Nanobody substitutions against an anti-sigma factor antagonist

A site that mixes greasy helical surfaces with polar loops poses a chemical problem: a binder must cover nonpolar side chains while compensating any polar groups it cuts off from water. Here the site belongs to an anti-sigma factor antagonist from Planctomycetota. All structures and effects on binding are a model's estimates, presumably reasonable but never measured.

Target sequence, possibly one domain of the protein: MADPTTRLKVKHQGGVSIVEFADRKILDELCIHEIQEELASLVDSKTAGNLLLSFKNVDHLSSAALGMLITLKRKVEEAKGQLKLSDINPQIFEVFKITRLNKIFDIHPTGDKAIASF

Starting nanobody: QVQLQESGGGLVQPGGSLRLSCAASGFTLALYLNYWVRQAPEKGLEWVSTIIGPGGSTYYKDSVKGRFTVSRDNAKNTLYLQMNSLKPEDAAQYYCATVSPYDILTSYRGQGTQVTVSS

Co-folded model of the target and the binder:
């Protein structure tokens, strides 16, 4: 089934909401806005005290998408939860390192390792 | 074509201040992730500060917190680094850099401006 109105695939495991992105490229404002709305809904619903974003399907991000992640981190922490990221490809991870976003976010190589660290 | 031009470097005494500017052309800085890095002679690049998003969230290397301020003037399409209470260890070639809003694997860096701190 293709559902053009949802950009996230979500499952819940052990008190953690595990999110995968349907989009391989998270570049334009509409895509980012819809992702941001879906993520905010997860945090507001109290089913996502702890949130894992898996980037294994993501090949490209814009800097606007990085801004969205900063906003999300703040929202999750205000809700007393933890935000973790996983499966970021090596080229994208180098940008996190150069800009020091890797020190701002809690990043793990795989979803399994991220889940174990909650 | 994307261009970044740094200016405002110079010689200053310890405790002094400088304001670095980075004029951007060919793109809108506010849509990009912008950052400052520096390089002292025979050393690698060292991250200094990042500003991200339209609201301008800012982050700093621990050793410069409280002394340096990154900012952006969207009307002038210019990034700034206000450096106060300068120390000899801050002496370096300073570069502004930016990450493409289209593809974060594409980044641009200017030619740099020299900051020298001597008594």
């Amino acid at each position: 089934m293709a559902d053009p109105t949802t950009r996230l695939k979500v499952k819940h495991q052990g008190g953690v909401s595990i999110v995968e992105f349907a989009d391989r490229k998270i570049l334009d404002e509409l895509c980012i806005h819809e992702i941001q709305e879906e993520l905010a809904s997860l945090v507001d619903s109290k089913t996502a005290g702890n949130l894992l974003l898996s980037f294994k399907n993501v090949d490209h991000l814009s800097s606007a998408a990085l801004g969205m992640l900063i906003t999300l981190k703040r929202k999750v922490e205000e809700a007393k939860g933890q935000l973790k990221l996983s499966d970021i490809n090596p080229q994208i991870f180098e940008v996190f390192k150069i800009t020091r976003l890797n020190k701002i976010f809690d990043i793990h190589p795989t979803g399994d390792k991220a889940i174990a660290s909650f | 074509q994307v261009q970044l031009q740094e200016s405002g470097g110079g010689l200053v005494q310890p405790g002094g201040s400088l304001r670095l500017s980075c004029a951007a052309s060919g793109f809108t800085l506010a849509l990009y992730l912008n950052y400052w890095v520096r390089q002292a002679p025979e050393k690698g690049l060292e991250w200094v500060s990042t500003i991200i998003g339209p609201g301008g969230s800012t982050y700093y290397k621990d050793s410069v917190k409280g002394r340096f301020t990154v900012s952006r003037d969207n009307a002038k399409n210019t990034l700034y680094l206000q450096m106060n209470s300068l120390k000899p260890e801050d002496a370096a070639q300073y570069y502004c850099a930016t990450v493409s809003p289209y593809d974060i694997l594409t980044s641009y860096r200017g030619q740099g401006t020299q900051v020298t701190v001597s008594s």

Numbering runs sequentially along each chain and follows no antibody scheme. Each trial alters the current lead, the highest-ranked nanobody so far, and is compared with it. CDR1, CDR2 and CDR3 are the nanobody's variable loops.

Q: What does Tyr35Phe in CDR1 do?

A: It is predicted to weaken binding. Tyrosine rests against target Ile98 and Thr99, whereas phenylalanine keeps only Thr99, and binder Val99 loses touch with target Val95. The hydroxyl may help seat the ring, although no hydrogen bond is seen.

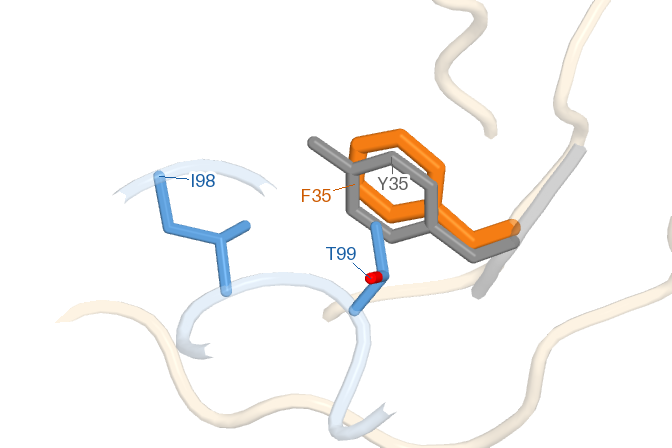
Tyr35Phe beside target Ile98 and Thr99, with the old side chain gray, the new one orange and target residues blue. Throughout, dashed lines are the polar contacts of just the one model drawn; the discussion ignores those that don't recur across predictions.

Q: How does Ser100Thr in CDR3 fare?

A: It ranks lower. Serine only grazes target Ser62 and Ser63, and with threonine the model cannot place the nanobody reliably. The added methyl might crowd the loop, but no contacts are available to confirm this.

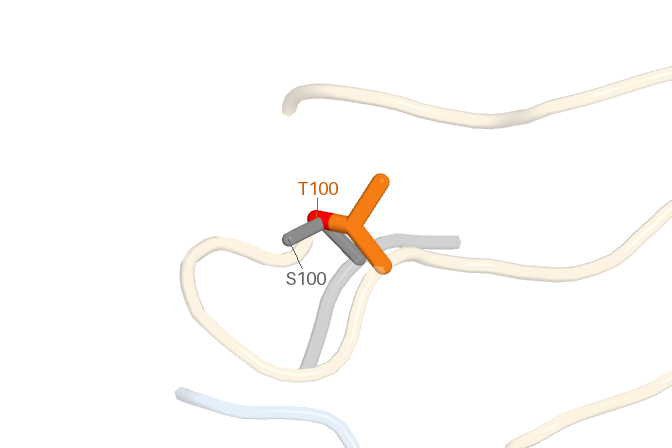
Ser100Thr, with no target residue near enough to be drawn.

Q: What follows from Leu33His in CDR1?

A: The predicted effect is negative. Leucine lies against target Thr99, while the histidine variant has no dependable bound arrangement. A polar ring may be a poor replacement for an aliphatic side chain here.

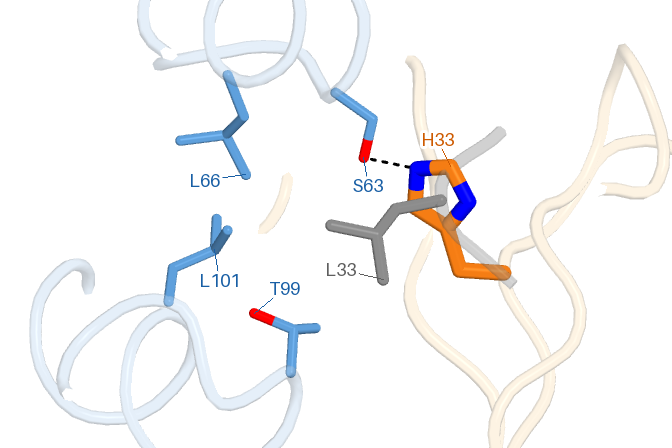
Leu33His with target Ser63, Leu66, Thr99 and Leu101.

Q: What happens with Tyr32Thr in CDR1 and Ser57Tyr in CDR2 together?

A: The pair ranks far higher and becomes the current lead. Thr32 hydrogen-bonds to target Ser63, which Tyr32 only brushes. Tyr57 settles against target Ile70, where serine hardly reaches Ile70 or Arg74. Binder Leu33 gains target Leu101, while binder Ile52, Tyr59 and Val99 lose target Gly67, Ile70 and Val95, respectively. Both the hydrogen bond and the nonpolar cover could help, and this trial cannot separate them.

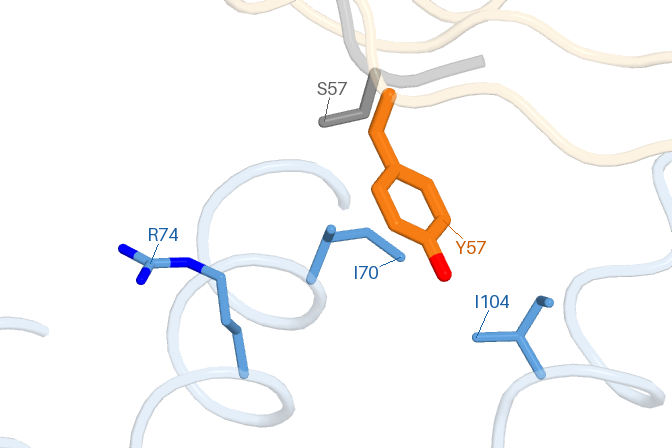
Ser57Tyr with target Ile70, Arg74 and Ile104.

Q: How does Thr50Phe in CDR2 compare?

A: It is predicted to be tolerated, ranking about level, and is not kept. Threonine's hydrogen bond to the backbone of target Thr99 gives way to a ring contact with target Leu101. The nonpolar gain plausibly offsets the polar loss.

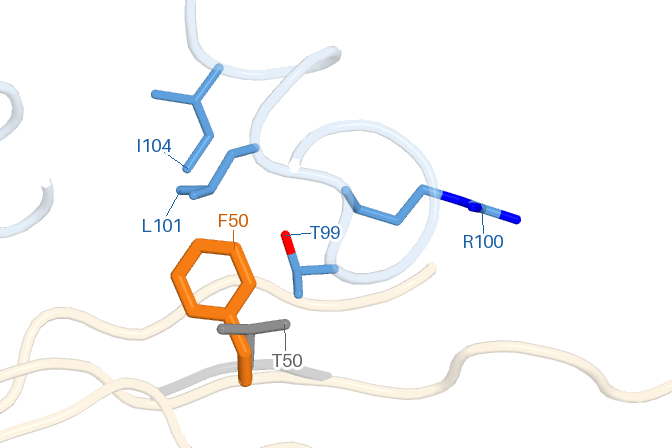
Thr50Phe with target Thr99, Arg100, Leu101 and Ile104.

Q: What comes of combining Tyr57Ala in CDR2 with Leu105Tyr in CDR3?

A: This variant is less likely to bind, by the model. Ala57 scarcely reaches target Ile70, although binder Ile52 and Tyr59 regain target Gly67 and Ile70. Tyr105 retains leucine's contacts with target Gln91 and Ile92, adding target His60 and a hydrogen bond to the backbone of target Asp59. Losing the ring at 57 may outweigh these gains, but neither substitution is tested alone.

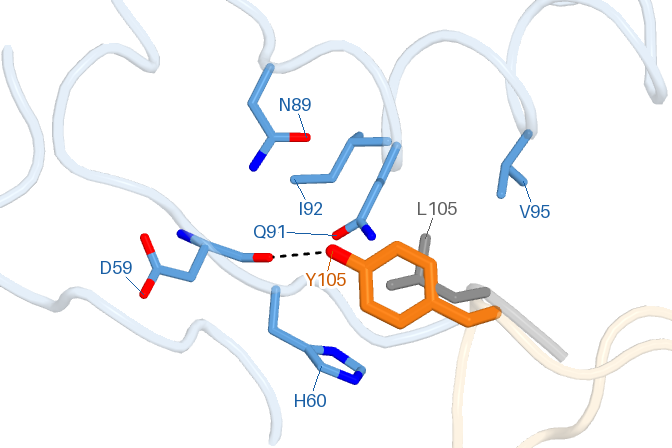
Leu105Tyr with target Asp59, His60, Gln91 and Ile92.

Q: What do Tyr59Phe in CDR2 and Tyr102Phe in CDR3 do together?

A: The predicted effect is neutral, so the current lead stays. Phe59 gives up a hydrogen bond to the backbone of target Thr99 but still meets target Arg100, Leu101 and Ile104. Either ring at 102 just skims target Leu27, and binder Ile52 loses target Ile70. Both hydroxyls appear dispensable, at least when removed together.

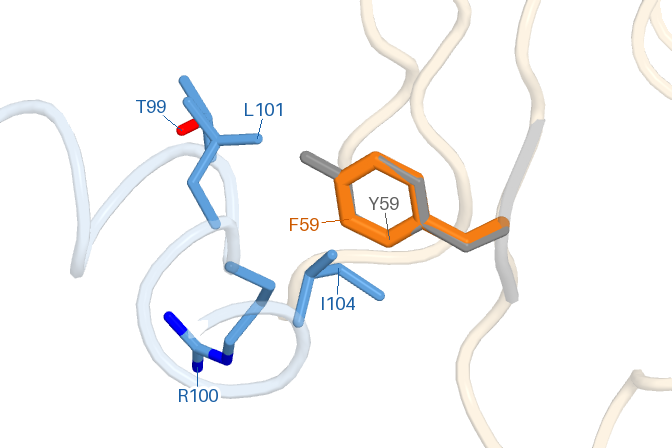
Tyr59Phe with target Thr99, Arg100, Leu101 and Ile104.

Q: What is the effect of Tyr57Gly in CDR2?

A: It is predicted to be damaging. The contact with target Ile70 disappears, and glycine finds no lasting partner, though binder Asp103 picks up target His60. Lost nonpolar cover is a likely cause, perhaps along with a looser loop.

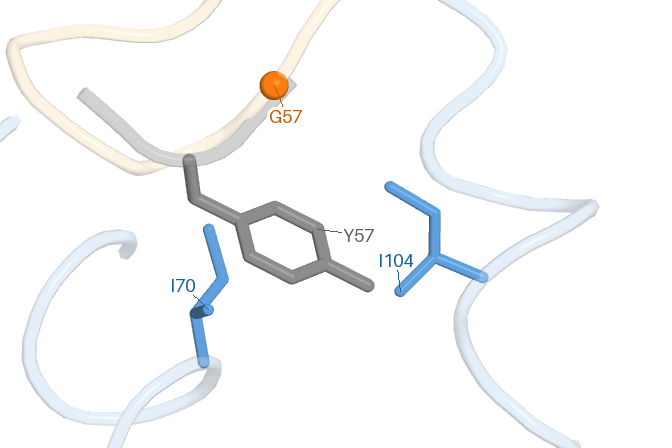
Tyr57Gly with target Ile70 and Ile104.

Q: How does Tyr35Ser in CDR1 fare?

A: Binding is predicted to weaken. Serine holds neither target Ile98 nor Thr99. Binder Leu33 also loses target Leu101, and binder Thr50 loses its hydrogen bond to target Thr99. Since phenylalanine also ranks lower, the position seems to need ring and hydroxyl together.

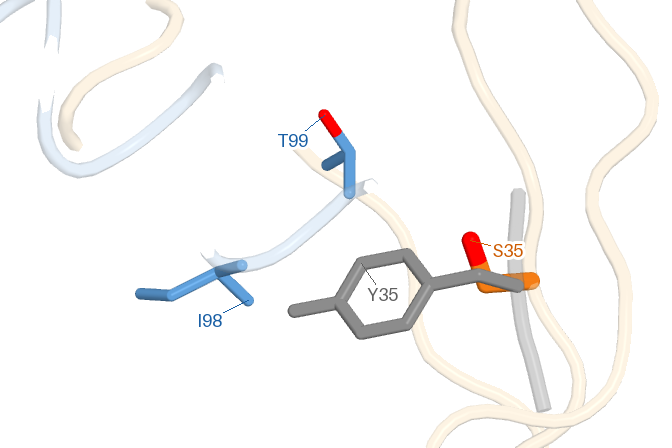
Tyr35Ser with target Ile98 and Thr99.

Q: Where does Tyr57Asn in CDR2 rank?

A: It ranks lower. Asparagine makes only glancing contact with target Ile70, which tyrosine covers. Like serine, alanine and glycine, it probably offers too little nonpolar surface for that helical residue.

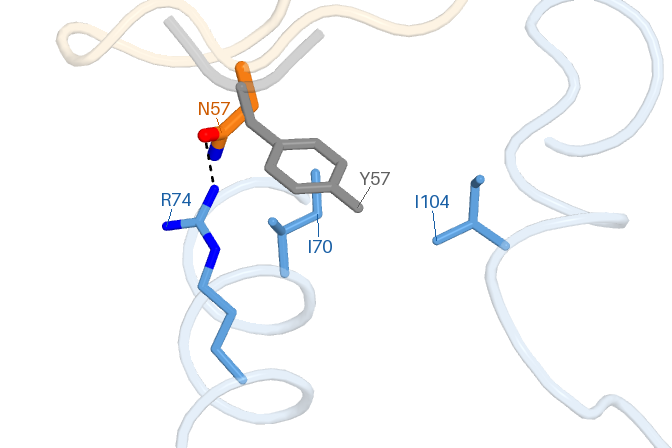
Tyr57Asn with target Ile70, Arg74 and Ile104.

Q: What does Thr50His in CDR2 do?

A: It is predicted to be severely damaging. Threonine hydrogen-bonds to the backbone of target Thr99, but histidine yields no trustworthy complex to inspect. Because phenylalanine is tolerated, bulk alone is an unlikely cause. Burying polar ring nitrogens without partners may be the cost.

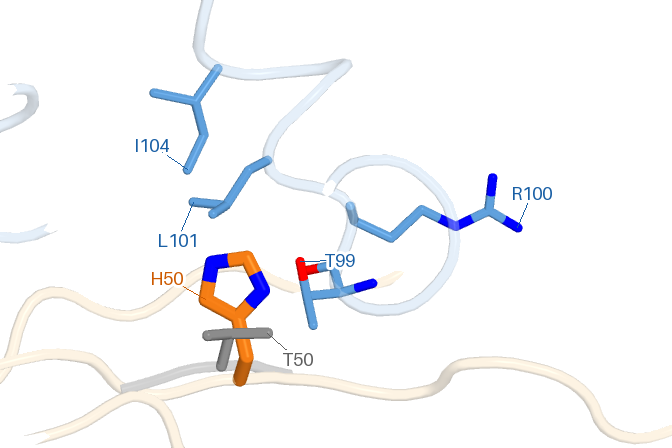
Thr50His with target Thr99, Arg100, Leu101 and Ile104.

Q: What follows from Pro101Gln in CDR3?

A: The predicted effect is positive, and Gln101 joins the current lead. Proline sits at the fringe of target Ser62 and Ser63, whereas Gln101 forms a backbone-to-backbone hydrogen bond with Ser63. The backbone of binder Val99 also bonds to that serine, while binder Thr32 lets go of it. Proline lacks an amide hydrogen and restricts the chain, so its removal may matter more than glutamine's side chain.

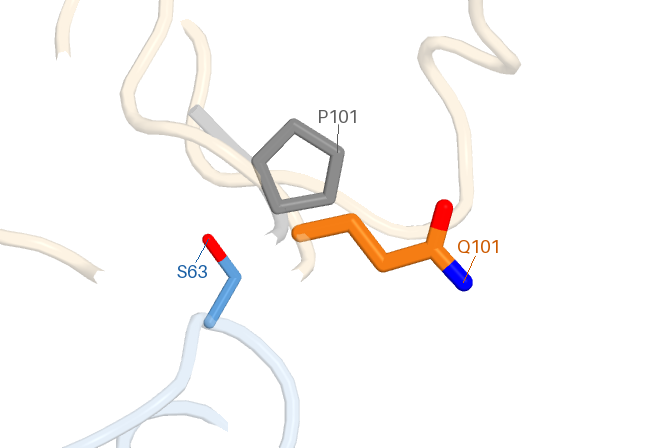
Pro101Gln with target Ser63.

Q: How does Asp103Ile in CDR3 compare?

A: The model makes it less likely to bind. Aspartate lightly touches target His60, Leu61 and Ser62, and isoleucine has no persistent contact. The backbones of binder Ser100 and Ile104 lose their hydrogen bonds to target Ser63 and Leu61, and binder Leu33 loses target Leu101. Aspartate may therefore support the loop's shape.

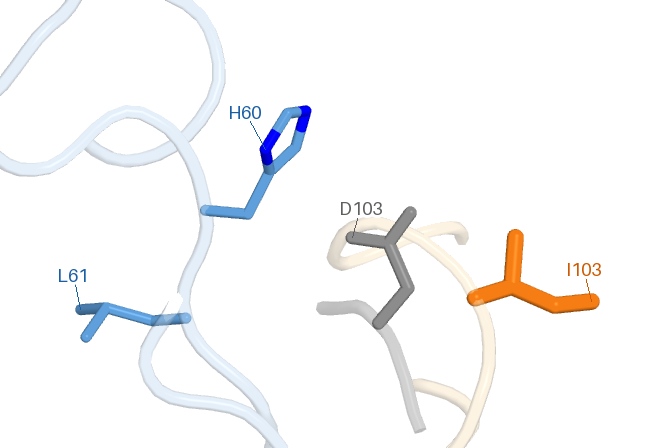
Asp103Ile with target His60 and Leu61.

Q: What happens with Ile104Phe in CDR3?

A: It is predicted to weaken binding. Phenylalanine keeps target Leu61, Leu66, Ile92 and Val95 and adds Phe96, but loses Ser62 and the backbone hydrogen bond with Leu61. Binder Ile52 gains target Leu101, while binder Gln101 loses its bond to target Ser63. The larger ring seems to pull the backbone out of alignment.

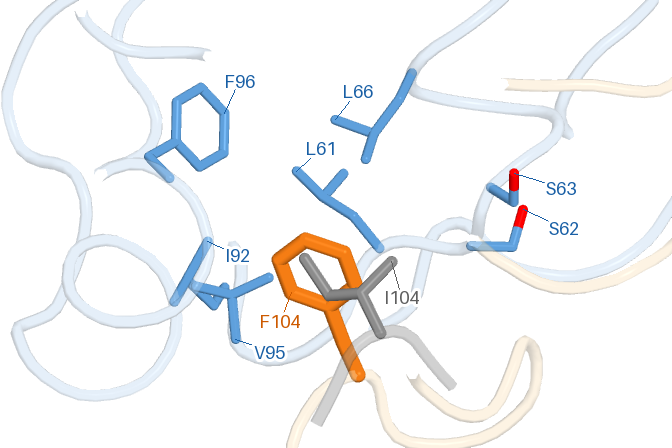
Ile104Phe with target Leu61, Leu66, Ile92, Val95 and Phe96.

Q: Where does Asp103Trp in CDR3 rank?

A: It ranks lower. Tryptophan leans on target His60 more fully than aspartate does, but binder Gln101 loses its bond to target Ser63, and binder Ile104 loses target Leu66. As with isoleucine, a hydrophobic replacement appears to unsettle its neighbors.

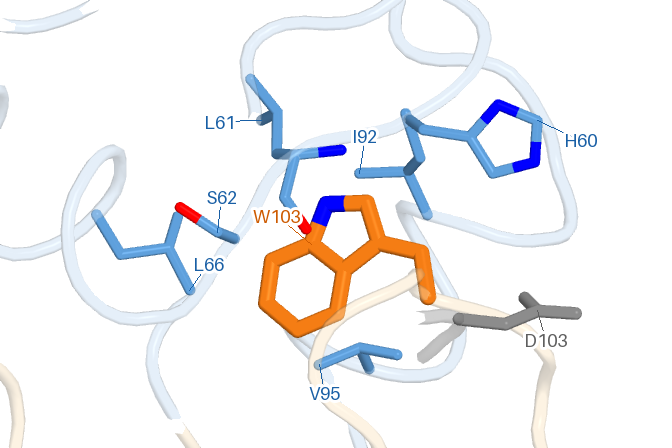
Asp103Trp with target His60, Leu61 and Leu66, the old binder superimposed on the new pose.

Q: What is the effect of Val99Leu in CDR3?

A: It is predicted to be advantageous and is kept. Leucine preserves the backbone hydrogen bond to target Ser63 and adds contacts with target Val95 and Thr99, though binder Ile104 loses target Ile92. Its extra carbon probably lets it bridge the gap to the helix.

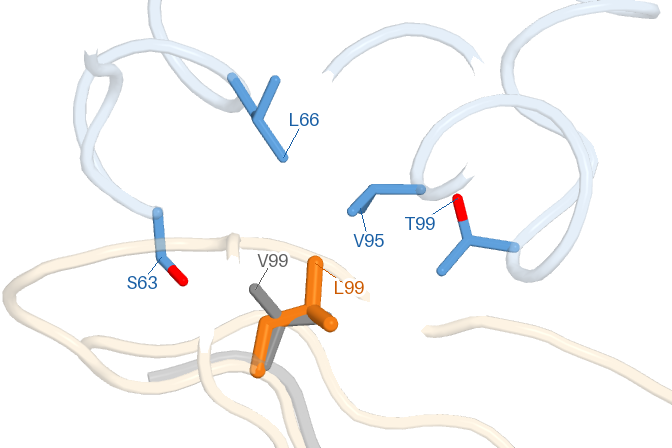
Val99Leu with target Ser63, Leu66, Val95 and Thr99.

The best design overall carries Tyr32Thr, Ser57Tyr, Val99Leu and Pro101Gln. It ranks far higher than the starting nanobody, and its interface is predicted with confidence.

Final sequence: QVQLQESGGGLVQPGGSLRLSCAASGFTLALTLNYWVRQAPEKGLEWVSTIIGPGGYTYYKDSVKGRFTVSRDNAKNTLYLQMNSLKPEDAAQYYCATLSQYDILTSYRGQGTQVTVSS

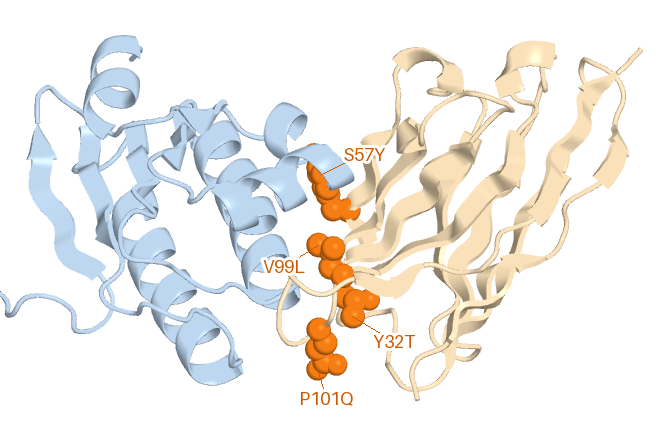
The whole final complex, with the target pale blue, the binder pale orange and side chains that differ from the start as orange spheres.

The predictions favor a binder that covers the target's helices with well-fitted aliphatic and aromatic side chains. Binder Tyr57 suits target Ile70 and Arg74, binder Leu99 reaches target Val95 and Thr99, and binder Leu33 and Tyr35 cover target Ile98, Thr99 and Leu101 between them. Binder Trp47, Ile52, Leu105 and an aromatic ring at 59 complete this surface, while position 50 accepts threonine or phenylalanine.

At the target's loop and helix end, they favor hydrogen bonds from the CDR3 backbone to Leu61 and Ser63. Binder Ser100, Gln101, Asp103 and Ile104 appear to support that arrangement. By the model, the binder should avoid histidine at 33 or 50, phenylalanine or serine at 35, small residues at 57, threonine at 100 and proline at 101, as well as hydrophobic replacements at 103 or added bulk at 104 that cost backbone hydrogen bonds.